Nanobody against an archaeal chemotaxis response regulator: going through the variants one at a time

The residue to look at first is a phenylalanine near the end of the target chain, sitting where a loop meets a helix. Several of the nanobody's side chains converge on it, so most questions about this interface come back to what can sit near that ring. The target is the chemotaxis response regulator protein-glutamate methylesterase/glutamine deamidase from an archaeon. Everything below, structures and outcomes alike, is computed; nobody has measured binding here.

Target sequence: MSDSKNQKERIKAIVVDDDEDSSDSICQALEIGGINVIGKGYDGEQAYQLYKTLNPDVLILDMNMPNYDGGYALEKITQDYPDAKIIVVTAYTDYKFEKAKASAIFTKPYDFEPFLDTVKKIAIGQTQTAMIK

Starting nanobody: QVQLVESGGGLVQAGDSLRLSCAASGLISSILGEGWFRQAPGREREFVASIFLGKNKTYGTDSVKGRFAISRDNAKNTMYLQMNSLKPEDTAVYYCAAIAAVSRYTYSIYWGQGTQVTVSS

Folding the sequences together gives this model.
Amino acid sequence: MSDSKNQKERIKAIVVDDDEDSSDSICQALEIGGINVIGKGYDGEQAYQLYKTLNPDVLILDMNMPNYDGGYALEKITQDYPDAKIIVVTAYTDYKFEKAKASAIFTKPYDFEPFLDTVKKIAIGQTQTAMIK
Amino acid sequence: QVQLVESGGGLVQAGDSLRLSCAASGLISSILGEGWFRQAPGREREFVASIFLGKNKTYGTDSVKGRFAISRDNAKNTMYLQMNSLKPEDTAVYYCAAIAAVSRYTYSIYWGQGTQVTVSS
Repeated sequence: MSDSKNQKERIKAIVVDDDEDSSDSICQALEIGGINVIGKGYDGEQAYQLYKTLNPDVLILDMNMPNYDGGYALEKITQDYPDAKIIVVTAYTDYKFEKAKASAIFTKPYDFEPFLDTVKKIAIGQTQTAMIK
Repeated sequence: QVQLVESGGGLVQAGDSLRLSCAASGLISSILGEGWFRQAPGREREFVASIFLGKNKTYGTDSVKGRFAISRDNAKNTMYLQMNSLKPEDTAVYYCAAIAAVSRYTYSIYWGQGTQVTVSS
């Protein structure tokens, strides 16, 4: 049994990306940065269900996924959880979605250190601009 | 493609200090960051500290802040964990890890074999 009240828990993250290599890469980057990956999903419906069930500090969300894409997830999660912290990671600069609902946006390939720094800042509630290079 | 070798573990008394080393070899130009994890018997592996080579920015878990310090000698490709004011609850196998670029969009973590740290009261 862990005693989360007497010390700060690690930041809890969910990663949703249908590309297994990309998903594993993001998860490993988060883990070595001291962020606890508590769930993985592969489409936008899984993103919503995992968010609801696991109550993470931050969701790392890919946009281009089959059937239920990242835009679906972004809209549905922010509708039910207006304070949700969602970081978009996408290979496509022109993918259409409601960018104002994302806490930050990273284009693949992204710089490893700025990504981790931004994840930590957003997860602890610091205000962030919508676009990070 | 990256090999990591830990050293510096051992048996010490509570309150003692110990310095762990992690020497990297192989395709070291691909390394983006390094870290220490630890695993006590019957527990999940936990994050201790990490250092990222771009700006030498460090992260550390709250339970060791003020007692442990991570550093890196870039010329020797060696990472260190200075452990001060050791407690019995710091007893664990300590693993170094390195995250390296494998391709444009992918990274992989490479792990050392671990070094035992035992802190007796």

Both chains are numbered straight through from their first residue, so the nanobody numbers aren't Kabat or IMGT.

The phenylalanine is F112 on the target. Next to it are target I32 and A29, then two glycines, G33 and G34, with charged residues around the edge: R10, E113, D117 and K120. In the starting model, the nanobody's L32, F52, I99 and Y107 all touch F112. S50 hydrogen-bonds to the backbone of I32, Y59 lies along K120, and Y105 and R104 rest against P109. Each variant below is compared with the working design, meaning the best one so far, which changes only when I say so.

The first variant combines I99R and T106D, both in CDR3. It is likely a large setback. I99 sits among target Q28, A29, I32 and F112, and T106 lies against target D21. With both substitutions in, the model can't place either new side chain reliably. A plausible reason is that arginine brings a charge into a greasy spot, though the pair was only tested together. The starting design stays.

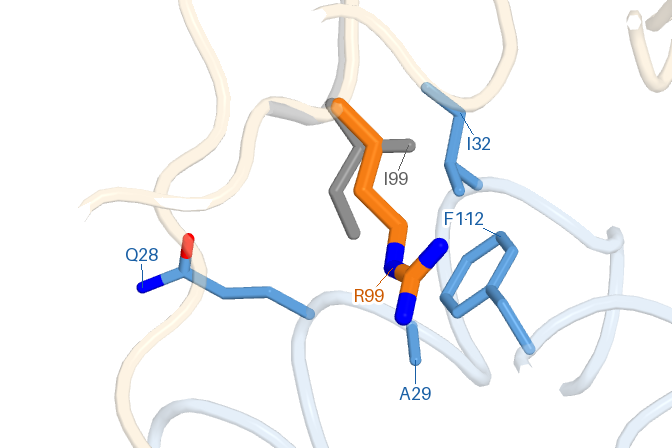
Nanobody I99R near target Q28, A29, I32 and F112, laid onto the earlier design's pose, with the old side chain gray, the new one orange and the target blue. Throughout, dashed lines are the polar contacts of just the one model drawn; the text follows the consensus of the predictions, so the two can differ.

Next come Y59E in CDR2 and A98E in CDR3. This variant is thought to leave the binder far less able to bind the target. Y59 rests on target K120, and A98 only just reaches I32. Neither glutamate gets a dependable position. An acid facing K120 sounds good on paper, but A98E also puts a charge beside greasy I32, which may be part of the trouble. The working design is unchanged.

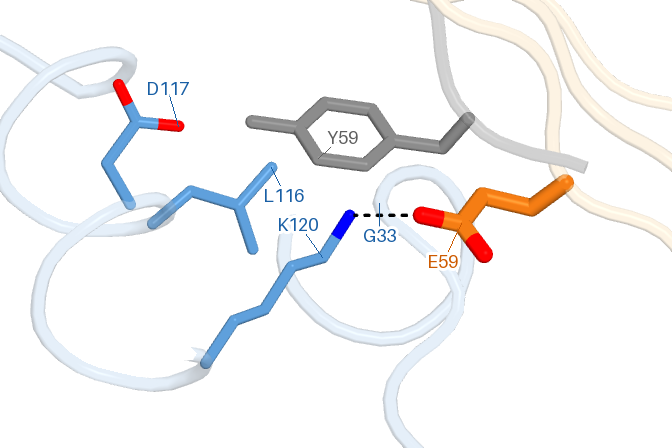
Nanobody Y59E near target G33, L116, D117 and K120.

The third variant carries Y59T, R104S and Y105L. If these are engineered in, the prediction is that the target will find the nanobody a much looser partner. Y59 loses its ring beside K120, while R104 and Y105 both give up side chains that lay against P109, Y105 also touching K108. None of the replacements settles in the model. All three shrink the side chain, so lost contact area is a fair guess, but not which loss matters most. Nothing is carried forward.

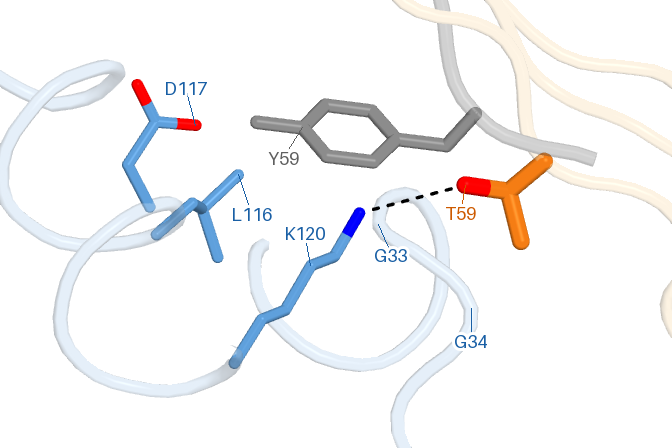
Nanobody Y59T near target G33, G34, L116, D117 and K120.

Y107A is a single substitution in CDR3, and it is predicted to come out equivalent to the working design. Y107 starts with a backbone hydrogen bond to S25, a side-chain hydrogen bond to the backbone of Y110, and contact with Y110 and F112. Alanine keeps the S25 bond and some contact with F112 but loses Y110. Elsewhere, F52 comes away from F112 and G54 drops its backbone bond to E113. The inference is that the tyrosine's polar reach to Y110 was worth little. With no gain, the working design keeps Y107.

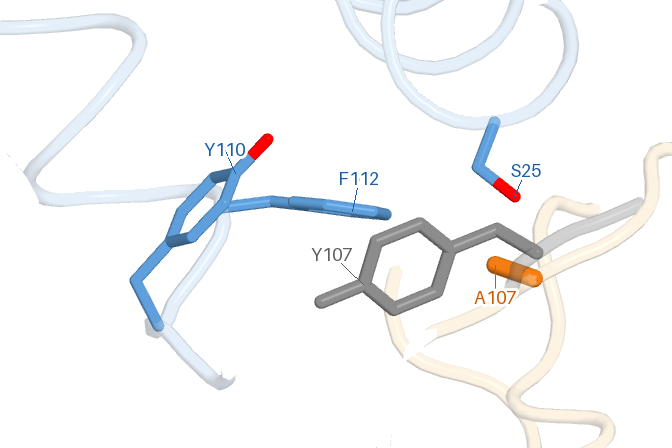
Nanobody Y107A near target S25, Y110 and F112.

Y107F changes the same position, again alone. Computed against the working design, the outcome is positive for binding. Removing the hydroxyl costs the hydrogen bonds to S25 and Y110, but the whole pose shifts and the F107 ring now lies against I26, A29 and F112. F37 reaches Q28, F47 reaches E31 while leaving G33 and G34, and S50 adds contact with I32. A likely reason is that a purely greasy ring suits these neighbors better than one carrying a hydroxyl. Y107F is carried forward, so the working design is now the start plus Y107F.

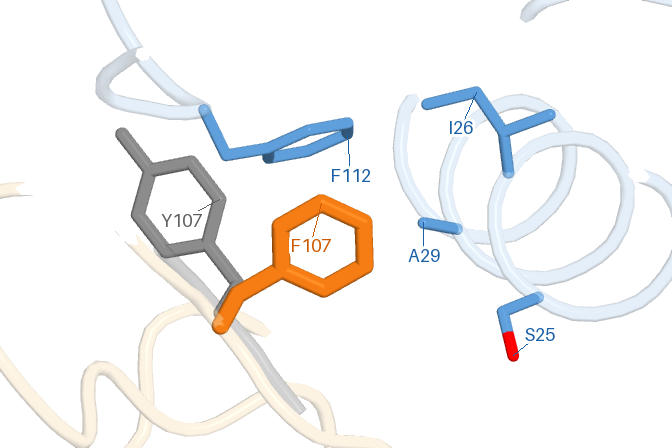
Nanobody Y107F near target S25, I26, A29 and F112, with the old binder laid onto the new pose.

Y59G and A97S come next, and together they are likely a setback. In the shifted pose, Y59 covers target G33 and G34 and hydrogen-bonds to K120. Glycine has no side chain to do either, which is the probable cause. A97 is only marginally close to I32, as an alanine or a serine. L53 picks up E113 and A49 loses M1. The working design stays.

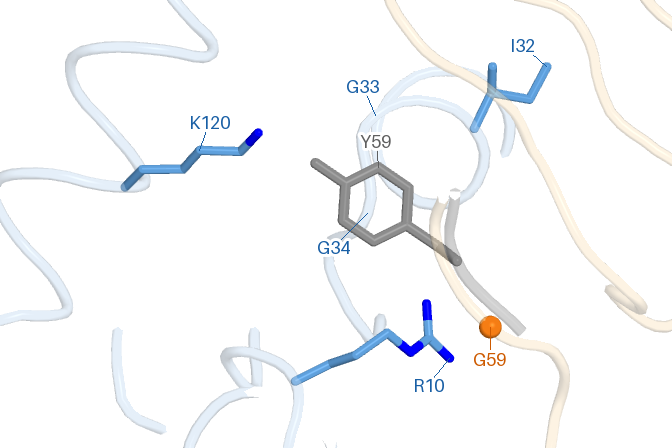
Nanobody Y59G near target R10, I32, G33, G34 and K120.

S50L with Y59H is thought to leave this binder far less able to bind the target. Both positions are in CDR2. S50 uses its side chain to hydrogen-bond to the backbone of I32, and Y59 does the job just described. Neither new side chain has a reliable place in the model. Leucine can't make a hydrogen bond, which may explain part of the drop; what histidine contributes can't be separated out. No change to the working design.

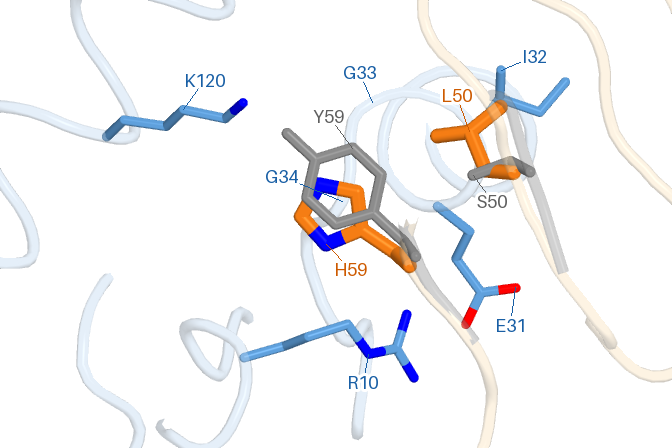
Nanobody S50L and Y59H near target R10, E31, I32, G33, G34 and K120, laid onto the earlier design's pose.

F52R, I99W and F107Y arrive together. If they are engineered in, the target is expected to find this nanobody a much looser partner. F52 lies over G33, F112, E113 and L116; I99 touches A29, I32 and F112; and F107Y puts back the hydroxyl that Y107F removed. The model can't seat any of the three. Swapping the F52 ring for a charged side chain beside F112 and L116 is a likely contributor, even with E113 nearby. The working design stands.

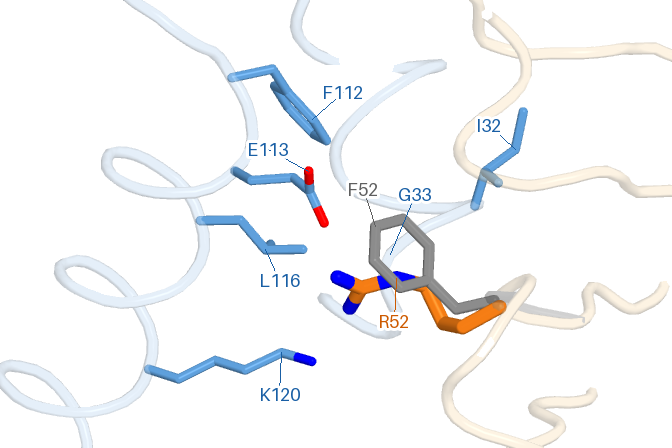
Nanobody F52R near target I32, G33, F112, E113, L116 and K120, laid onto the earlier design's pose.

G33R (the nanobody's own G33, in CDR1) and Y105F are predicted to come out far worse than the working design. The binder's G33 is just within reach of target I32. Y105 rests on P109 and shares a backbone-to-backbone hydrogen bond with Y110. Neither replacement is placed with any confidence. Going from no side chain to a long, charged one next to I32 is a reasonable suspect, but Y105F can't be cleared from this pair. Neither is kept.

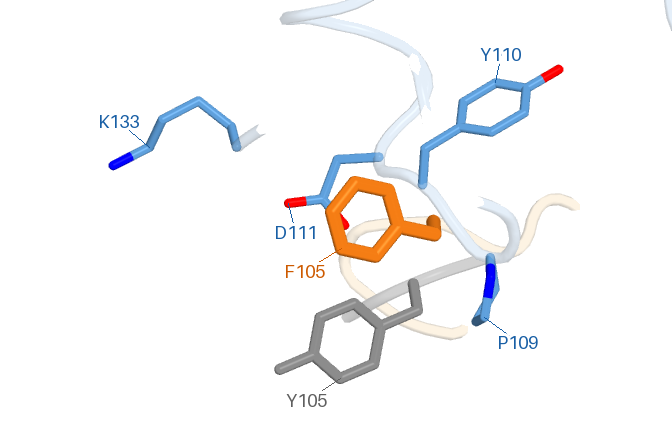
Nanobody Y105F near target P109, Y110, D111 and K133, laid onto the earlier design's pose.

Y59L and I99M are both greasy substitutions. Computed against the working design, the outcome is strongly negative for binding. Leucine can't keep the hydrogen bond to K120 that Y59 makes, a plausible part of the loss. Methionine at 99 is still greasy, but it has no trustworthy position against A29, I32 and F112 either. The working design carries on as it was.

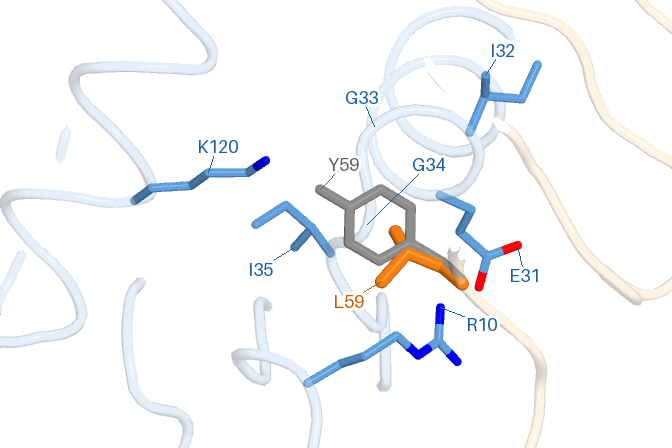
Nanobody Y59L near target R10, E31, I32, G33, G34, I35 and K120, laid onto the earlier design's pose.

E34M, F107Y and I109T together are likely a large setback. This time the model does place everything, in a shifted pose. Y107 leaves I26, A29 and F112, ending up at S25 with a backbone hydrogen bond. T109 gains hydrogen bonds to Q28 but loses A29. Position 34 stays at the fringe of I32 either way. F37 also lets go of Q28, and F47 trades E31 for G34. The new hydrogen bonds apparently don't make up for the lost greasy contact. F107 stays in the working design.

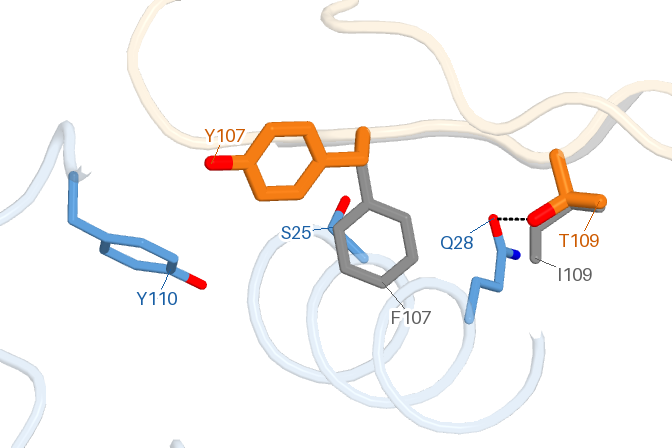
Nanobody F107Y and I109T near target S25, Q28 and Y110, with the old binder laid onto the new pose.

F52M, T58I and I99R form the next variant, thought to leave this binder far less able to bind the target. F52 and I99 are both in the F112 region, while T58 sits at the margin near M1 and S2. None of the new side chains finds a dependable spot. Arginine at 99 again means a charge among greasy residues, the simplest inference, but methionine for the F52 ring may hurt too. Nothing is carried forward.

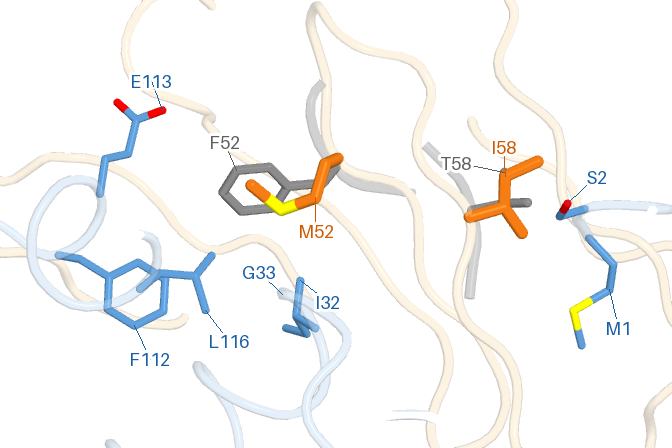
Nanobody F52M and T58I near target M1, S2, I32, G33, F112, E113 and L116, laid onto the earlier design's pose.

L32F is a lone substitution in CDR1. If it is engineered into this binder, the target is expected to find it a looser partner. That's awkward to explain: L32 touches E113, and F32 touches both E113 and F112, so the contact list grows at that position. The only listed loss is A49 coming away from M1. The contacts don't really account for the drop. L32 stays.

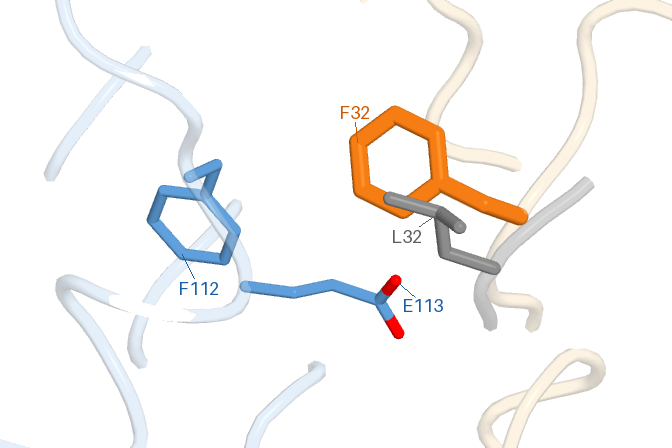
Nanobody L32F near target F112 and E113.

A97V, Y105F and F107E are predicted to come out far worse than the working design. A97 is at the edge of I32, Y105 is on P109, and F107 is against I26, A29 and F112. All three replacements are left without a clear position. F107E puts a negative charge where a greasy ring sat, the most obvious problem, though the other two aren't ruled out. The working design is unchanged.

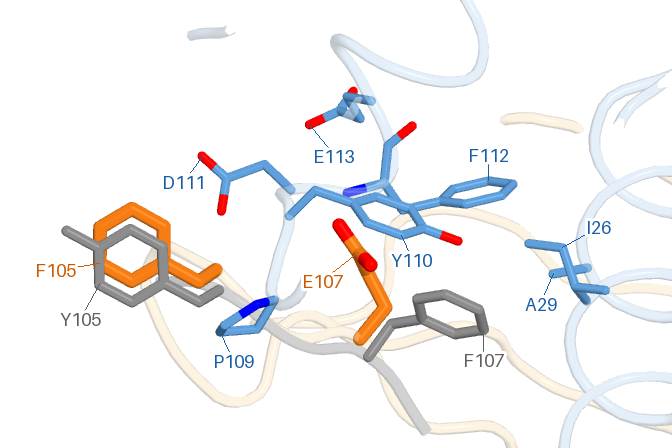
Nanobody Y105F and F107E near target I26, A29, P109, Y110, D111, F112 and E113, laid onto the earlier design's pose.

R104N is tested by itself. Computed against the working design, the outcome is strongly negative for binding. That's a big drop for a residue that hardly reaches D111, and N104 hardly reaches P109. The pose shifts, though: F37 loses Q28 and F47 loses R10 and E31, while F47 regains G34, F52 regains I32 and G54 regains its backbone bond to E113. Losing a positive charge near D111 could matter, but the contacts don't settle it. R104 stays.

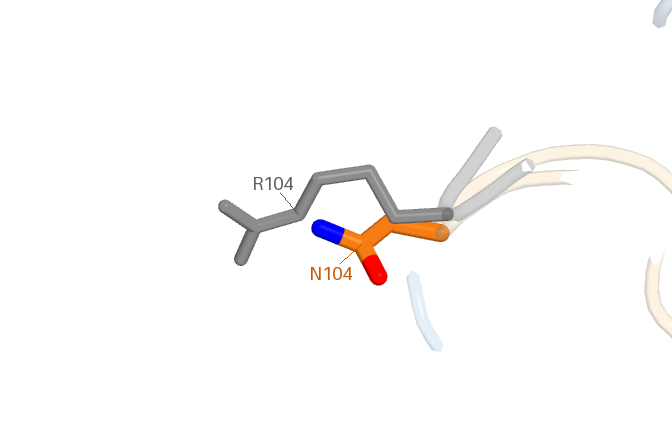
Nanobody R104N, with the old binder laid onto the new pose and no target residue close enough to be drawn.

A97P with Y105F is likely a setback. P97 makes fuller contact with I32 than A97 did. F105 keeps P109 but loses the backbone-to-backbone hydrogen bond with Y110, and F37 loses Q28. Those losses may outweigh the gain at I32, but the two substitutions aren't separated. Neither is kept.

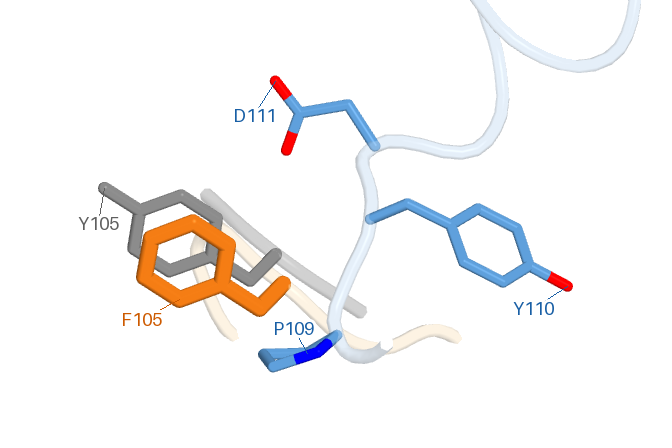
Nanobody Y105F near target P109, Y110 and D111.

E34R, I99V and Y105G are thought to leave this binder better able to bind the target. R34 is still only at the fringe of I32. V99, though smaller, touches the same A29, I32 and F112. G105 gives up P109 but keeps the backbone hydrogen bond with Y110, and A49 loses M1. Nothing in those contacts clearly explains the gain, so credit goes to the trio. All three are carried forward, on top of Y107F.

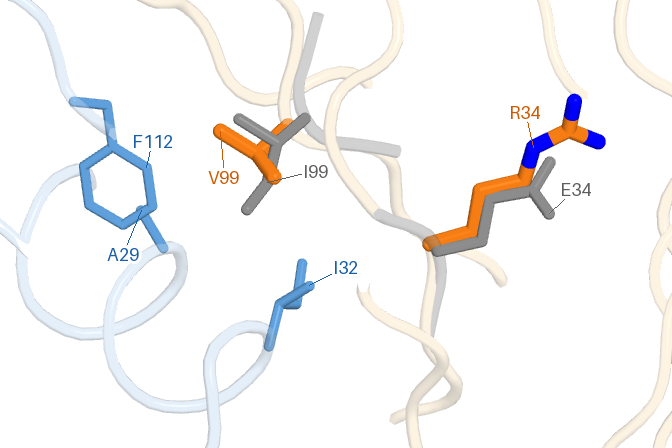
Nanobody E34R and I99V near target A29, I32 and F112.

N56G and K57T are neighbors in CDR2. If they are engineered in, the target is expected to find this nanobody a tighter partner. Neither residue has a steady target contact before or after; the salt bridge K57 made with D117 in the starting model was already gone. What changes is in CDR3: T106 now hydrogen-bonds to the backbone of Y110 and touches Y110 and F112, while G105 loses its backbone bond to Y110. How CDR2 changes lead to that isn't visible in the contacts. Both are carried forward.

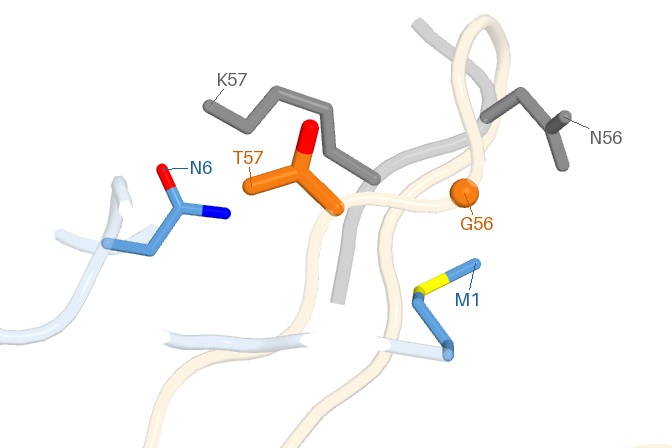
Nanobody N56G and K57T near target M1 and N6.

That is the last variant, and this working design is the overall best. It carries E34R, N56G, K57T, I99V, Y105G and Y107F, and is predicted to be far better than the start.

Final nanobody: QVQLVESGGGLVQAGDSLRLSCAASGLISSILGRGWFRQAPGREREFVASIFLGKGTTYGTDSVKGRFAISRDNAKNTMYLQMNSLKPEDTAVYYCAAVAAVSRGTFSIYWGQGTQVTVSS

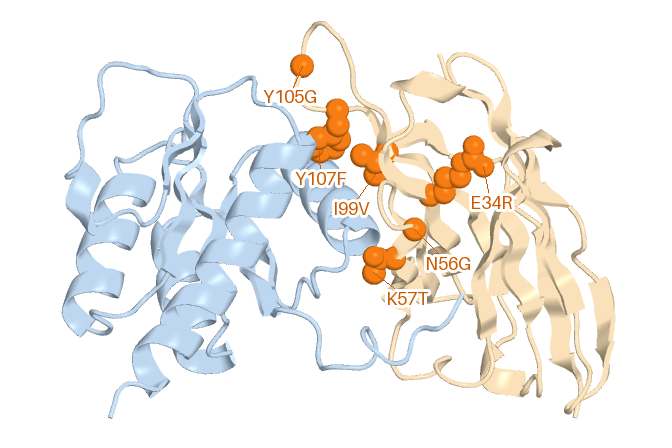
The whole final complex, with the target pale blue, the nanobody pale orange and the side chains that differ from the start as orange spheres.

So what does this target want? The predictions favor a greasy center around target F112, I32 and A29. At binder position 107, phenylalanine is the best supported choice: it beats tyrosine in a clean single change, alanine merely matches tyrosine, and the variants with tyrosine or glutamate put back all lose, in company. At 99, valine sits in a winning trio, while arginine, tryptophan and methionine appear only in losing groups, so a compact greasy residue looks safest. Keep the F52 ring; arginine and methionine there both came in losing groups. Leave L32 alone, since even phenylalanine is predicted to hurt.

Around that center, a few polar contacts seem worth protecting. Y59 covers G33 and G34 and hydrogen-bonds to K120, and all five replacements sat in losing variants, never alone. S50 bonds to the backbone of I32, and its one replacement also lost in company. Keep R104, whose change to asparagine hurts by itself for reasons that aren't clear. Position 105 doesn't seem to need a ring, since glycine is in the winning trio, and T106 reaches the Y110 backbone in the final model. Above all, avoid putting charges into the greasy center, and don't assume that an extra contact or hydrogen bond means a better predicted binder.